The site on this LysR family substrate-binding domain poses a mixed chemical problem. Leucines, a proline and aromatic rings offer a greasy surface, but arginines and glutamates lie among them, so a binder must cover the hydrocarbon without stranding a charge. The binder here is a 64-residue miniprotein.

Target sequence: AAMALAREAADGEAGELRLGFVSAALYRHLPRLLRRLRDELPGVRPYLFELSSNEQLAAISEGDLDIGFTHPPFGTGERLDILTFPDEKLIAVLPKDGGPDRVTLGELAARGLVLFPKEQGPATHARILDAFAAAGQEPQIVQEATRALTMLSLVSAGLGAALLPRSTQVLSFEGVRYASIADDRLPAFSLSAIARRRPRRAVIDKVWKVLAVVAAEATPGS

Starting binder: MDIKIVLIIFKGKIREVIIFGAEGFNEEMKKEVKEIAEKAKSEKELRRLLNKFAAKHGLYWALR

A model of the two together, with the target as the first chain:
Amino acid sequence: AAMALAREAADGEAGELRLGFVSAALYRHLPRLLRRLRDELPGVRPYLFELSSNEQLAAISEGDLDIGFTHPPFGTGERLDILTFPDEKLIAVLPKDGGPDRVTLGELAARGLVLFPKEQGPATHARILDAFAAAGQEPQIVQEATRALTMLSLVSAGLGAALLPRSTQVLSFEGVRYASIADDRLPAFSLSAIARRRPRRAVIDKVWKVLAVVAAEATPGS
Amino acid sequence: MDIKIVLIIFKGKIREVIIFGAEGFNEEMKKEVKEIAEKAKSEKELRRLLNKFAAKHGLYWALR
């Protein structure tokens, strides 16, 4: 359904650009690209589609998507331009209680975690729990949630603490505060932009150059 | 660029309209997005109307 709509929405227009994304791109890299497109390439008309990694790879292969923001791996049968953003660190989300800007894994474990379901990212999920175990902690997962706004709402209600990509801080949400995590063992998130390498519309090449600047300007997670 | 998320009900399902460039996004614009969702009879029409809304206000958008 989303792929058919992407095909229909952008068909035949020279300045139109079909962009796929996964949730991880939503809060930092995609907004930064869009700002630069507005400022530097105002004739570009982006159409944005949330698609799984596999859906993006298939759509790029078929010519139905111009640029994707997705996670590795990228398969071996497609000729892709790939631009990998710096890894993004996790940040803690806590109730707005006047507490410190920097917290330990022990403090987070004591509150219990609001965390994404294992099925959404088994390797990352395991690495998070392994980091807690290495710190001598076995946090209770008090609630599972898949969307950042849901996690922020649950944290604001006092159910526990969340771990989210640092870029989530762009979301303004009453009742929460953000804190850095005093521990290097937590996993980082990796995100890449992809496009088909073959001859492509000139607008894609122009946008790709802007995207390279966005990637170069991305600050490593603190 | 600021992001705002507007919850809509479309064909009986809760969806999110993500607005990029939302520095001046106000309650009137939020109401406009919700009215578009109530009026549209297909996802194609919803996207067409959201494109018009976004062009009118100089915004970008995505639908989850």

All structures are modelled, and every binding outcome is a prediction from scoring those models, not a measurement. Each round makes substitutions in the baseline, the best binder so far. Residues belong to the binder unless labelled as the target's.

Round 1 tries F20→Y, which scores far below the starting design. F20, on the second strand, sits among target L26, L30, P31, L34 and L48, and the variant has no reliable binding pose. Tyrosine adds only a hydroxyl, but burying one is costly unless it finds a partner, which may be the difficulty here.

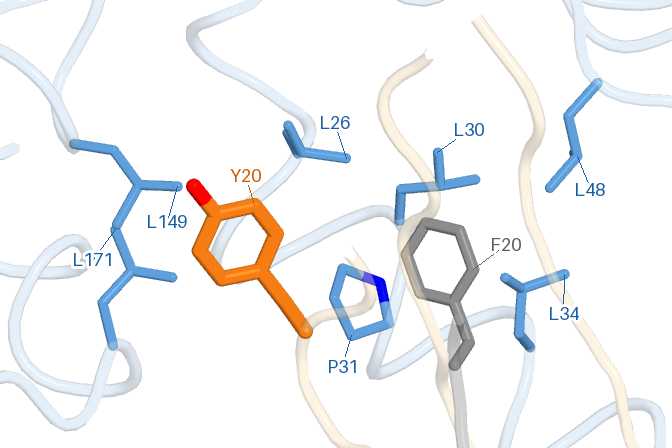
F20→Y laid onto the earlier pose near target L26, L30, P31, L34 and L48, with the old side chain gray, the new one orange and target residues blue. The close-ups each come from a single predicted structure, whose polar contacts are dashed; some don't hold up in repeat predictions, and the text doesn't count them.

Round 2, I18→V, scores far above the baseline and replaces it. I18 rested against target L26, which the shorter valine only grazes. Elsewhere, R47 gains a hydrogen bond to the backbone of target L48, and the backbone of R64 gains one to target R147. Against that, F20 loses target L26 and L30, and R15 nears the like-charged target R147. Removing one carbon may let the whole binder settle more favorably.

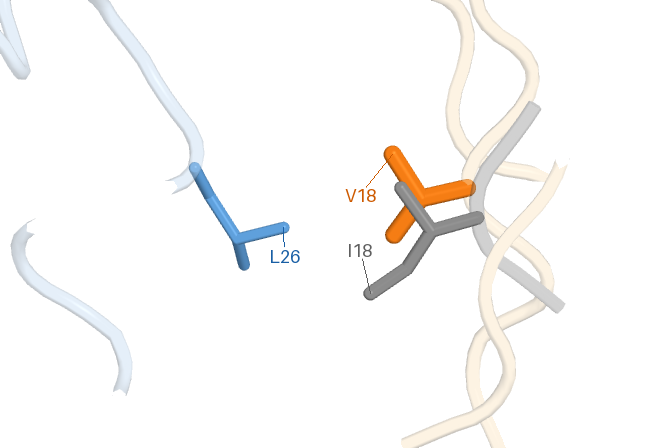
I18→V beside target L26.

In round 3, I3→W + E16→Q + F20→W + K44→I scores far below the new baseline, with no dependable placement. I3 touched target Y27 and P31, F20 touched target P31 and L34, and two tryptophans may overfill that space. The variant also neutralizes E16 beside target R147 and removes K44's salt bridge to target E8, so the blame cannot be assigned.

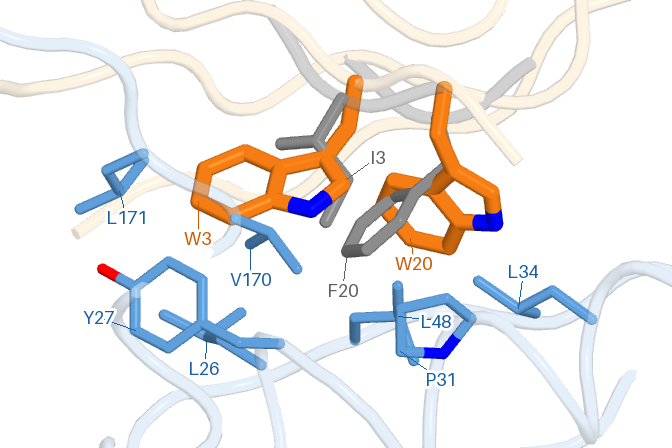
F20→W and I3→W laid onto the earlier pose near target L26, Y27, P31 and L34.

Round 4 combines L7→S + F10→D + G21→F + R48→K and lands far below the baseline. Of these positions, only G21 made even a light steady contact, with target R38, yet the docking becomes uncertain. Polar replacements for two hydrophobic strand residues could weaken the binder's own fold, though the contacts cannot show this.

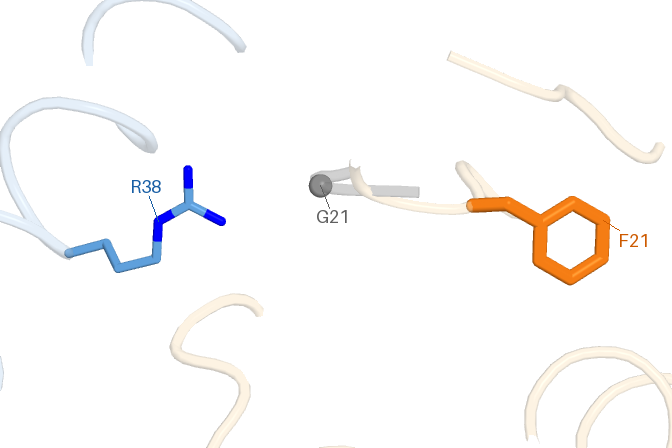
G21→F laid onto the earlier pose beside target R38.

Round 5 tests F20→Y on the V18 background, where it scores far below the baseline. The phenylalanine lay against target P31 and L34, and the tyrosine variant again finds no convincing pose. Shortening residue 18 is apparently not enough to accommodate the hydroxyl.

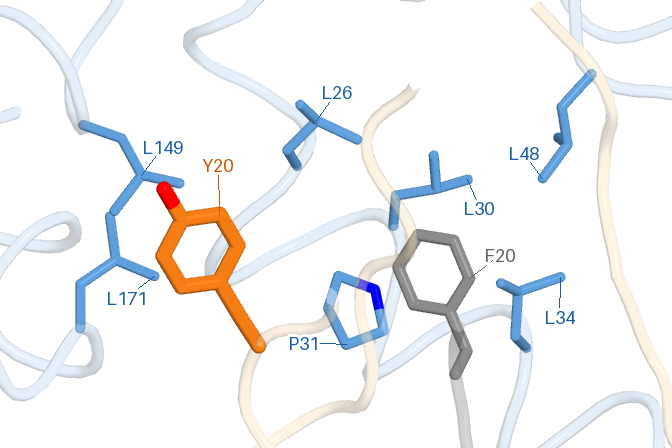
F20→Y laid onto the earlier pose near target L26, L30, P31 and L34.

With E16→D, round 6 falls far below the baseline. E16 lay against target R147, while the aspartate variant cannot be placed with confidence. The charge is unchanged, which suggests that the reach of the side chain matters, or that aspartate suits a strand less well.

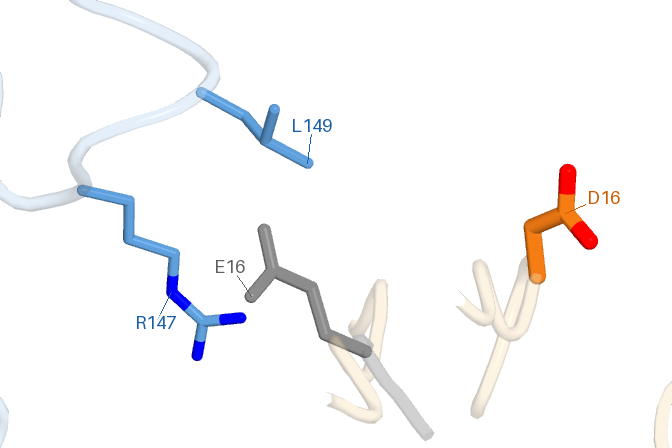
E16→D laid onto the earlier pose near target R147 and L149.

Round 7 takes G21→F alone and scores far below the baseline. The loop glycine only brushed target R38, whereas the ring contacts target L34, R35 and R38. M1 loses exactly those partners and shifts to target R32, while L7 and E16 pick up target L149. The ring seems to displace M1 from surface that was already well covered.

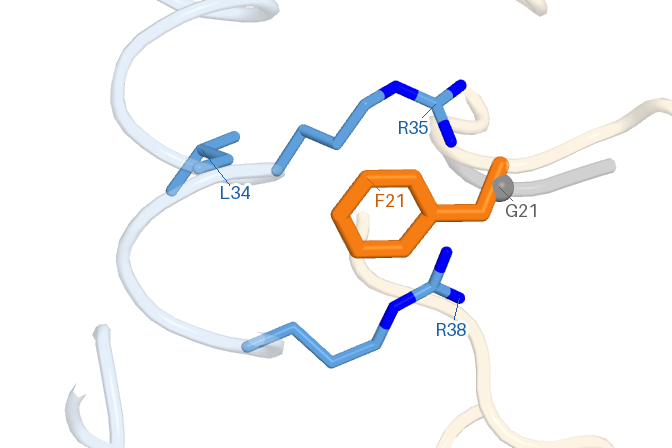
G21→F against target L34, R35 and R38.

Round 8, N51→D, scores about level with the baseline and is not kept. On the second helix, N51's contact with target Y47 gives way to a salt bridge between D51 and target R45. An exposed ion pair competes with water, so it may only repay the contact surrendered.

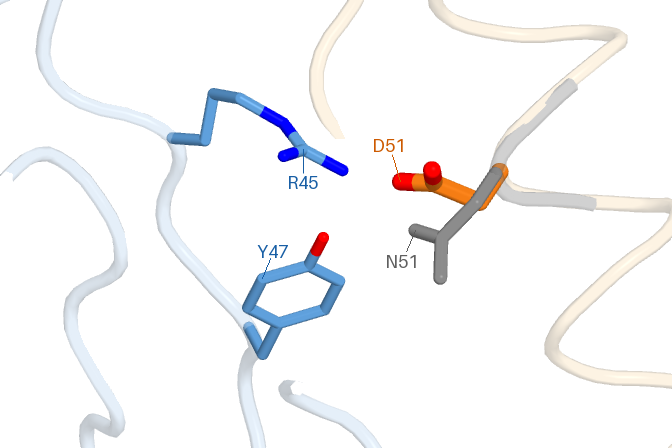
N51→D near target R45 and Y47.

In round 9, R15→N + F20→P + E43→R + A62→I comes in far below the baseline and leaves the pose unresolved. Removing R15's charge near target R147 looks helpful, but proline discards the ring at 20 and can disrupt a strand. Isoleucine may crowd target F21 and L48, where A62 fitted, and E43's contact with target L5 is also at stake.

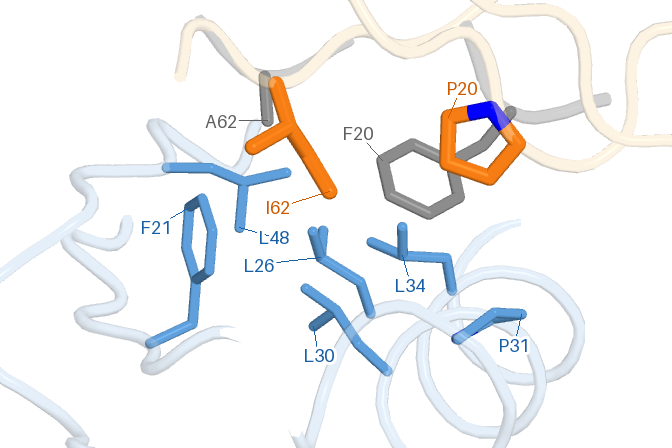
F20→P and A62→I laid onto the earlier pose near target F21, P31, L34 and L48.

Round 10 brings R15→E + K44→N + R47→L + A62→Y, scoring far below the baseline. No trustworthy complex emerges. Glutamate could complement target R147, but asparagine cannot keep K44's salt bridge, and leucine cannot donate a side-chain hydrogen bond as arginine can. Position 62 is enlarged again, with its effect still entangled with the others.

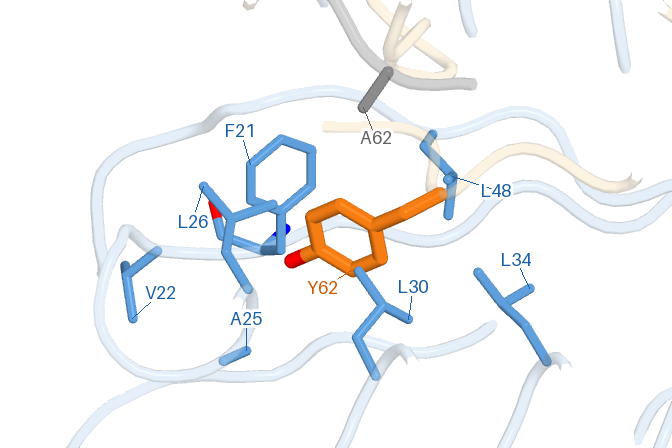
A62→Y laid onto the earlier pose near target F21, L26 and L48.

A55→R, in round 11, scores on a par with the baseline, which stays. Neither side chain makes steady contact with the target, consistent with a helix position that has room to spare.

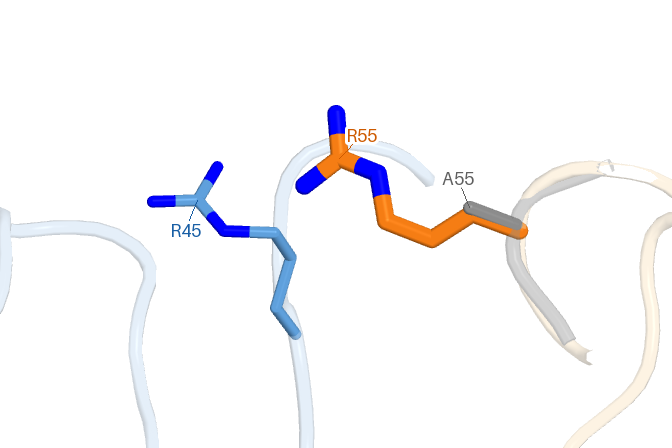
A55→R with target R45.

Round 12 tries I3→K and drops far below the baseline. Isoleucine gave target Y27 and P31 a compact hydrophobic partner, and with lysine the binding mode is uncertain. A charge probably fares poorly on this greasy patch.

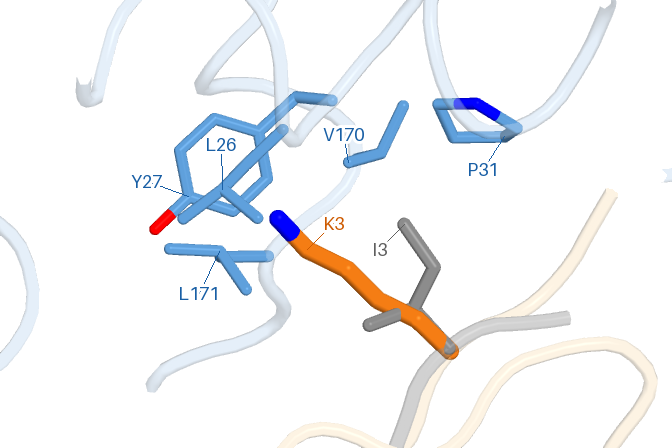
I3→K laid onto the earlier pose near target Y27 and P31.

In round 13, L7→P + F20→Y + A55→R + W61→F scores above the baseline, and all four substitutions are carried forward. Where F20 touched only target P31 and L34, Y20 also reaches target L26 and L30 and hydrogen-bonds to the backbone of target L26. P7 newly grazes target L149, F61 brushes target L48 as W61 did, and R55 sits near the like-charged target R45. I5 gains target Y27, while R64 loses hydrogen bonds to target S23 and R147.

Tyrosine alone scored far below its baseline twice, so its companions may reshape the binder enough for the hydroxyl to find a partner. No single substitution can take the credit.

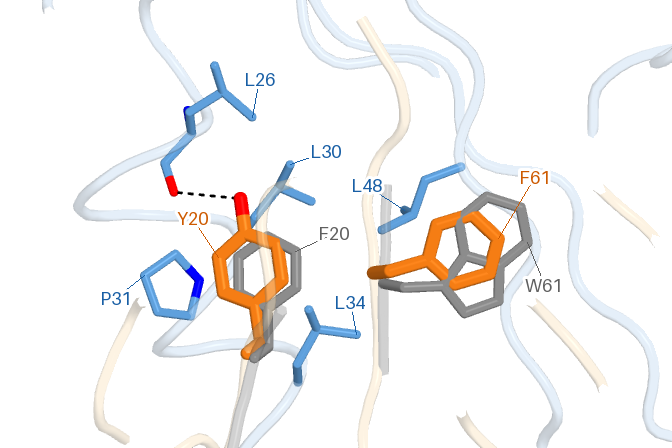
F20→Y and W61→F near target L26, L30, P31, L34 and L48.

Round 14, M1→Y + K44→N + Y60→L + R64→H, scores far below this baseline and yields no credible pose. M1 covered target P31, L34, R35 and R38, and Y60 hydrogen-bonded to the backbone of target R38. K44 and R64 formed salt bridges with target E8 and E50, respectively. Disturbing any of these could contribute.

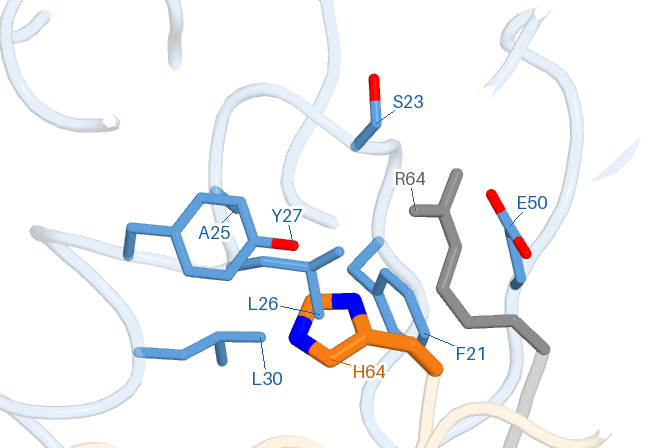
R64→H laid onto the earlier pose near target S23, L26 and E50.

For round 15, E16→S + R47→W + Y60→A + R64→H ends up far below the baseline, its placement in doubt. Serine forfeits the salt bridge E16 now makes with target R147, and alanine strips away a ring that lay against target L34, R38 and P46. Both arginines give way to rings with different reach and little or no charge, so the causes cannot be separated.

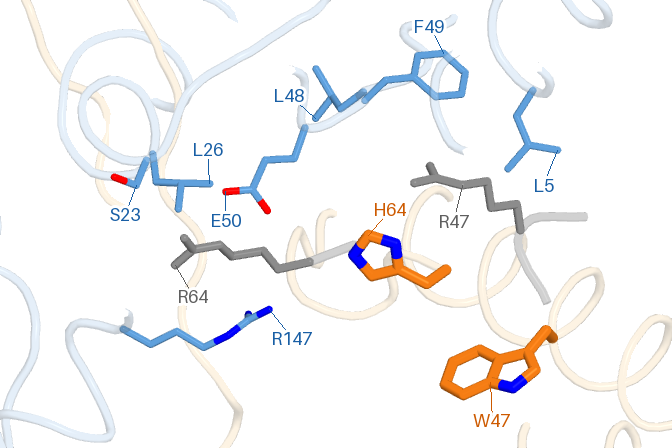
R64→H and R47→W laid onto the earlier pose near target L5, L48, F49 and E50.

Round 16 makes M1→E + Y20→F + E23→H + R64→K and scores far below the baseline. E1 keeps only a glancing contact with target R35, F20 loses the hydrogen bond and target L30, and H23 loses E23's slight touch on target R38. K64 hydrogen-bonds to target S23 but no longer forms a salt bridge with target E50. Y60's hydrogen bond also disappears, so the decline may reflect several accumulated losses.

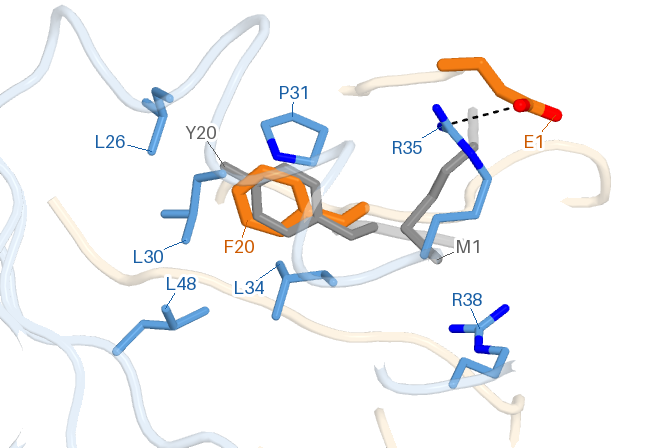
Y20→F and M1→E near target L26, L30, L34, R35 and R38.

Round 17 tests R64→Y, which scores far below the baseline. Arginine lay along target L26 and paired with target E50, and the tyrosine variant has no well-defined pose. That pairing and arginine's flexible reach plausibly outweigh any repulsion from nearby target R147.

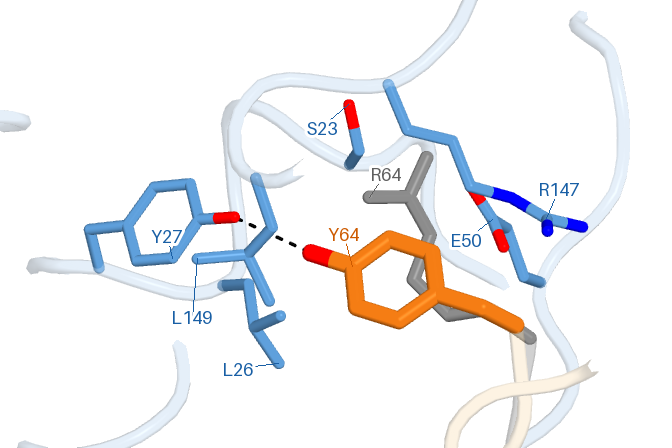
R64→Y near target L26, E50 and R147.

The best design is the one from round 13, carrying L7→P + I18→V + F20→Y + A55→R + W61→F. It scores far above the start, with a confidently modelled interface.

Final binder: MDIKIVPIIFKGKIREVVIYGAEGFNEEMKKEVKEIAEKAKSEKELRRLLNKFARKHGLYFALR

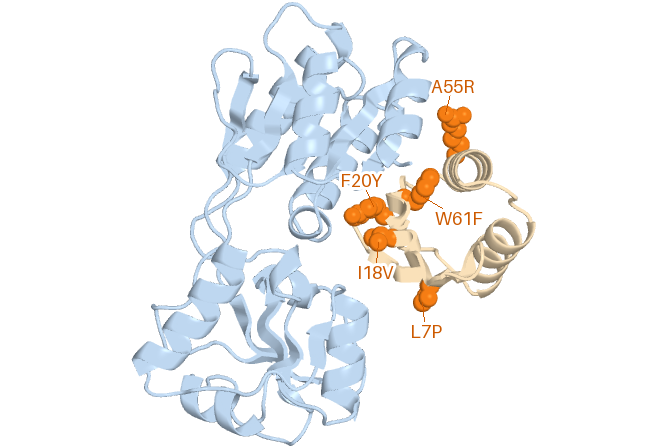
The final complex, with the target pale blue, the binder pale orange and side chains that differ from the start as orange spheres.

For this target, the predictions favor a closely fitted hydrophobic center: isoleucine at 3 against target Y27 and P31, valine rather than isoleucine at 18, and an aromatic ring at 20 by target P31 and L34. Tyrosine is favored there only with its round 13 companions, where it hydrogen-bonds to the target backbone. Glycine at 21 leaves M1 room to cover target L34, R35 and R38.

Around that center, the predictions favor long charged side chains, with E16 meeting target R147 and R64 meeting target E50. K44, R47, Y60 and the small A62 also carry the modelled interface, though they were changed only in groups. Positions 51 and 55 tolerate the charges tried. The changes to avoid are a positive charge at 3, a shorter acid at 16, a bulky ring at 21 and replacing the arginine at 64.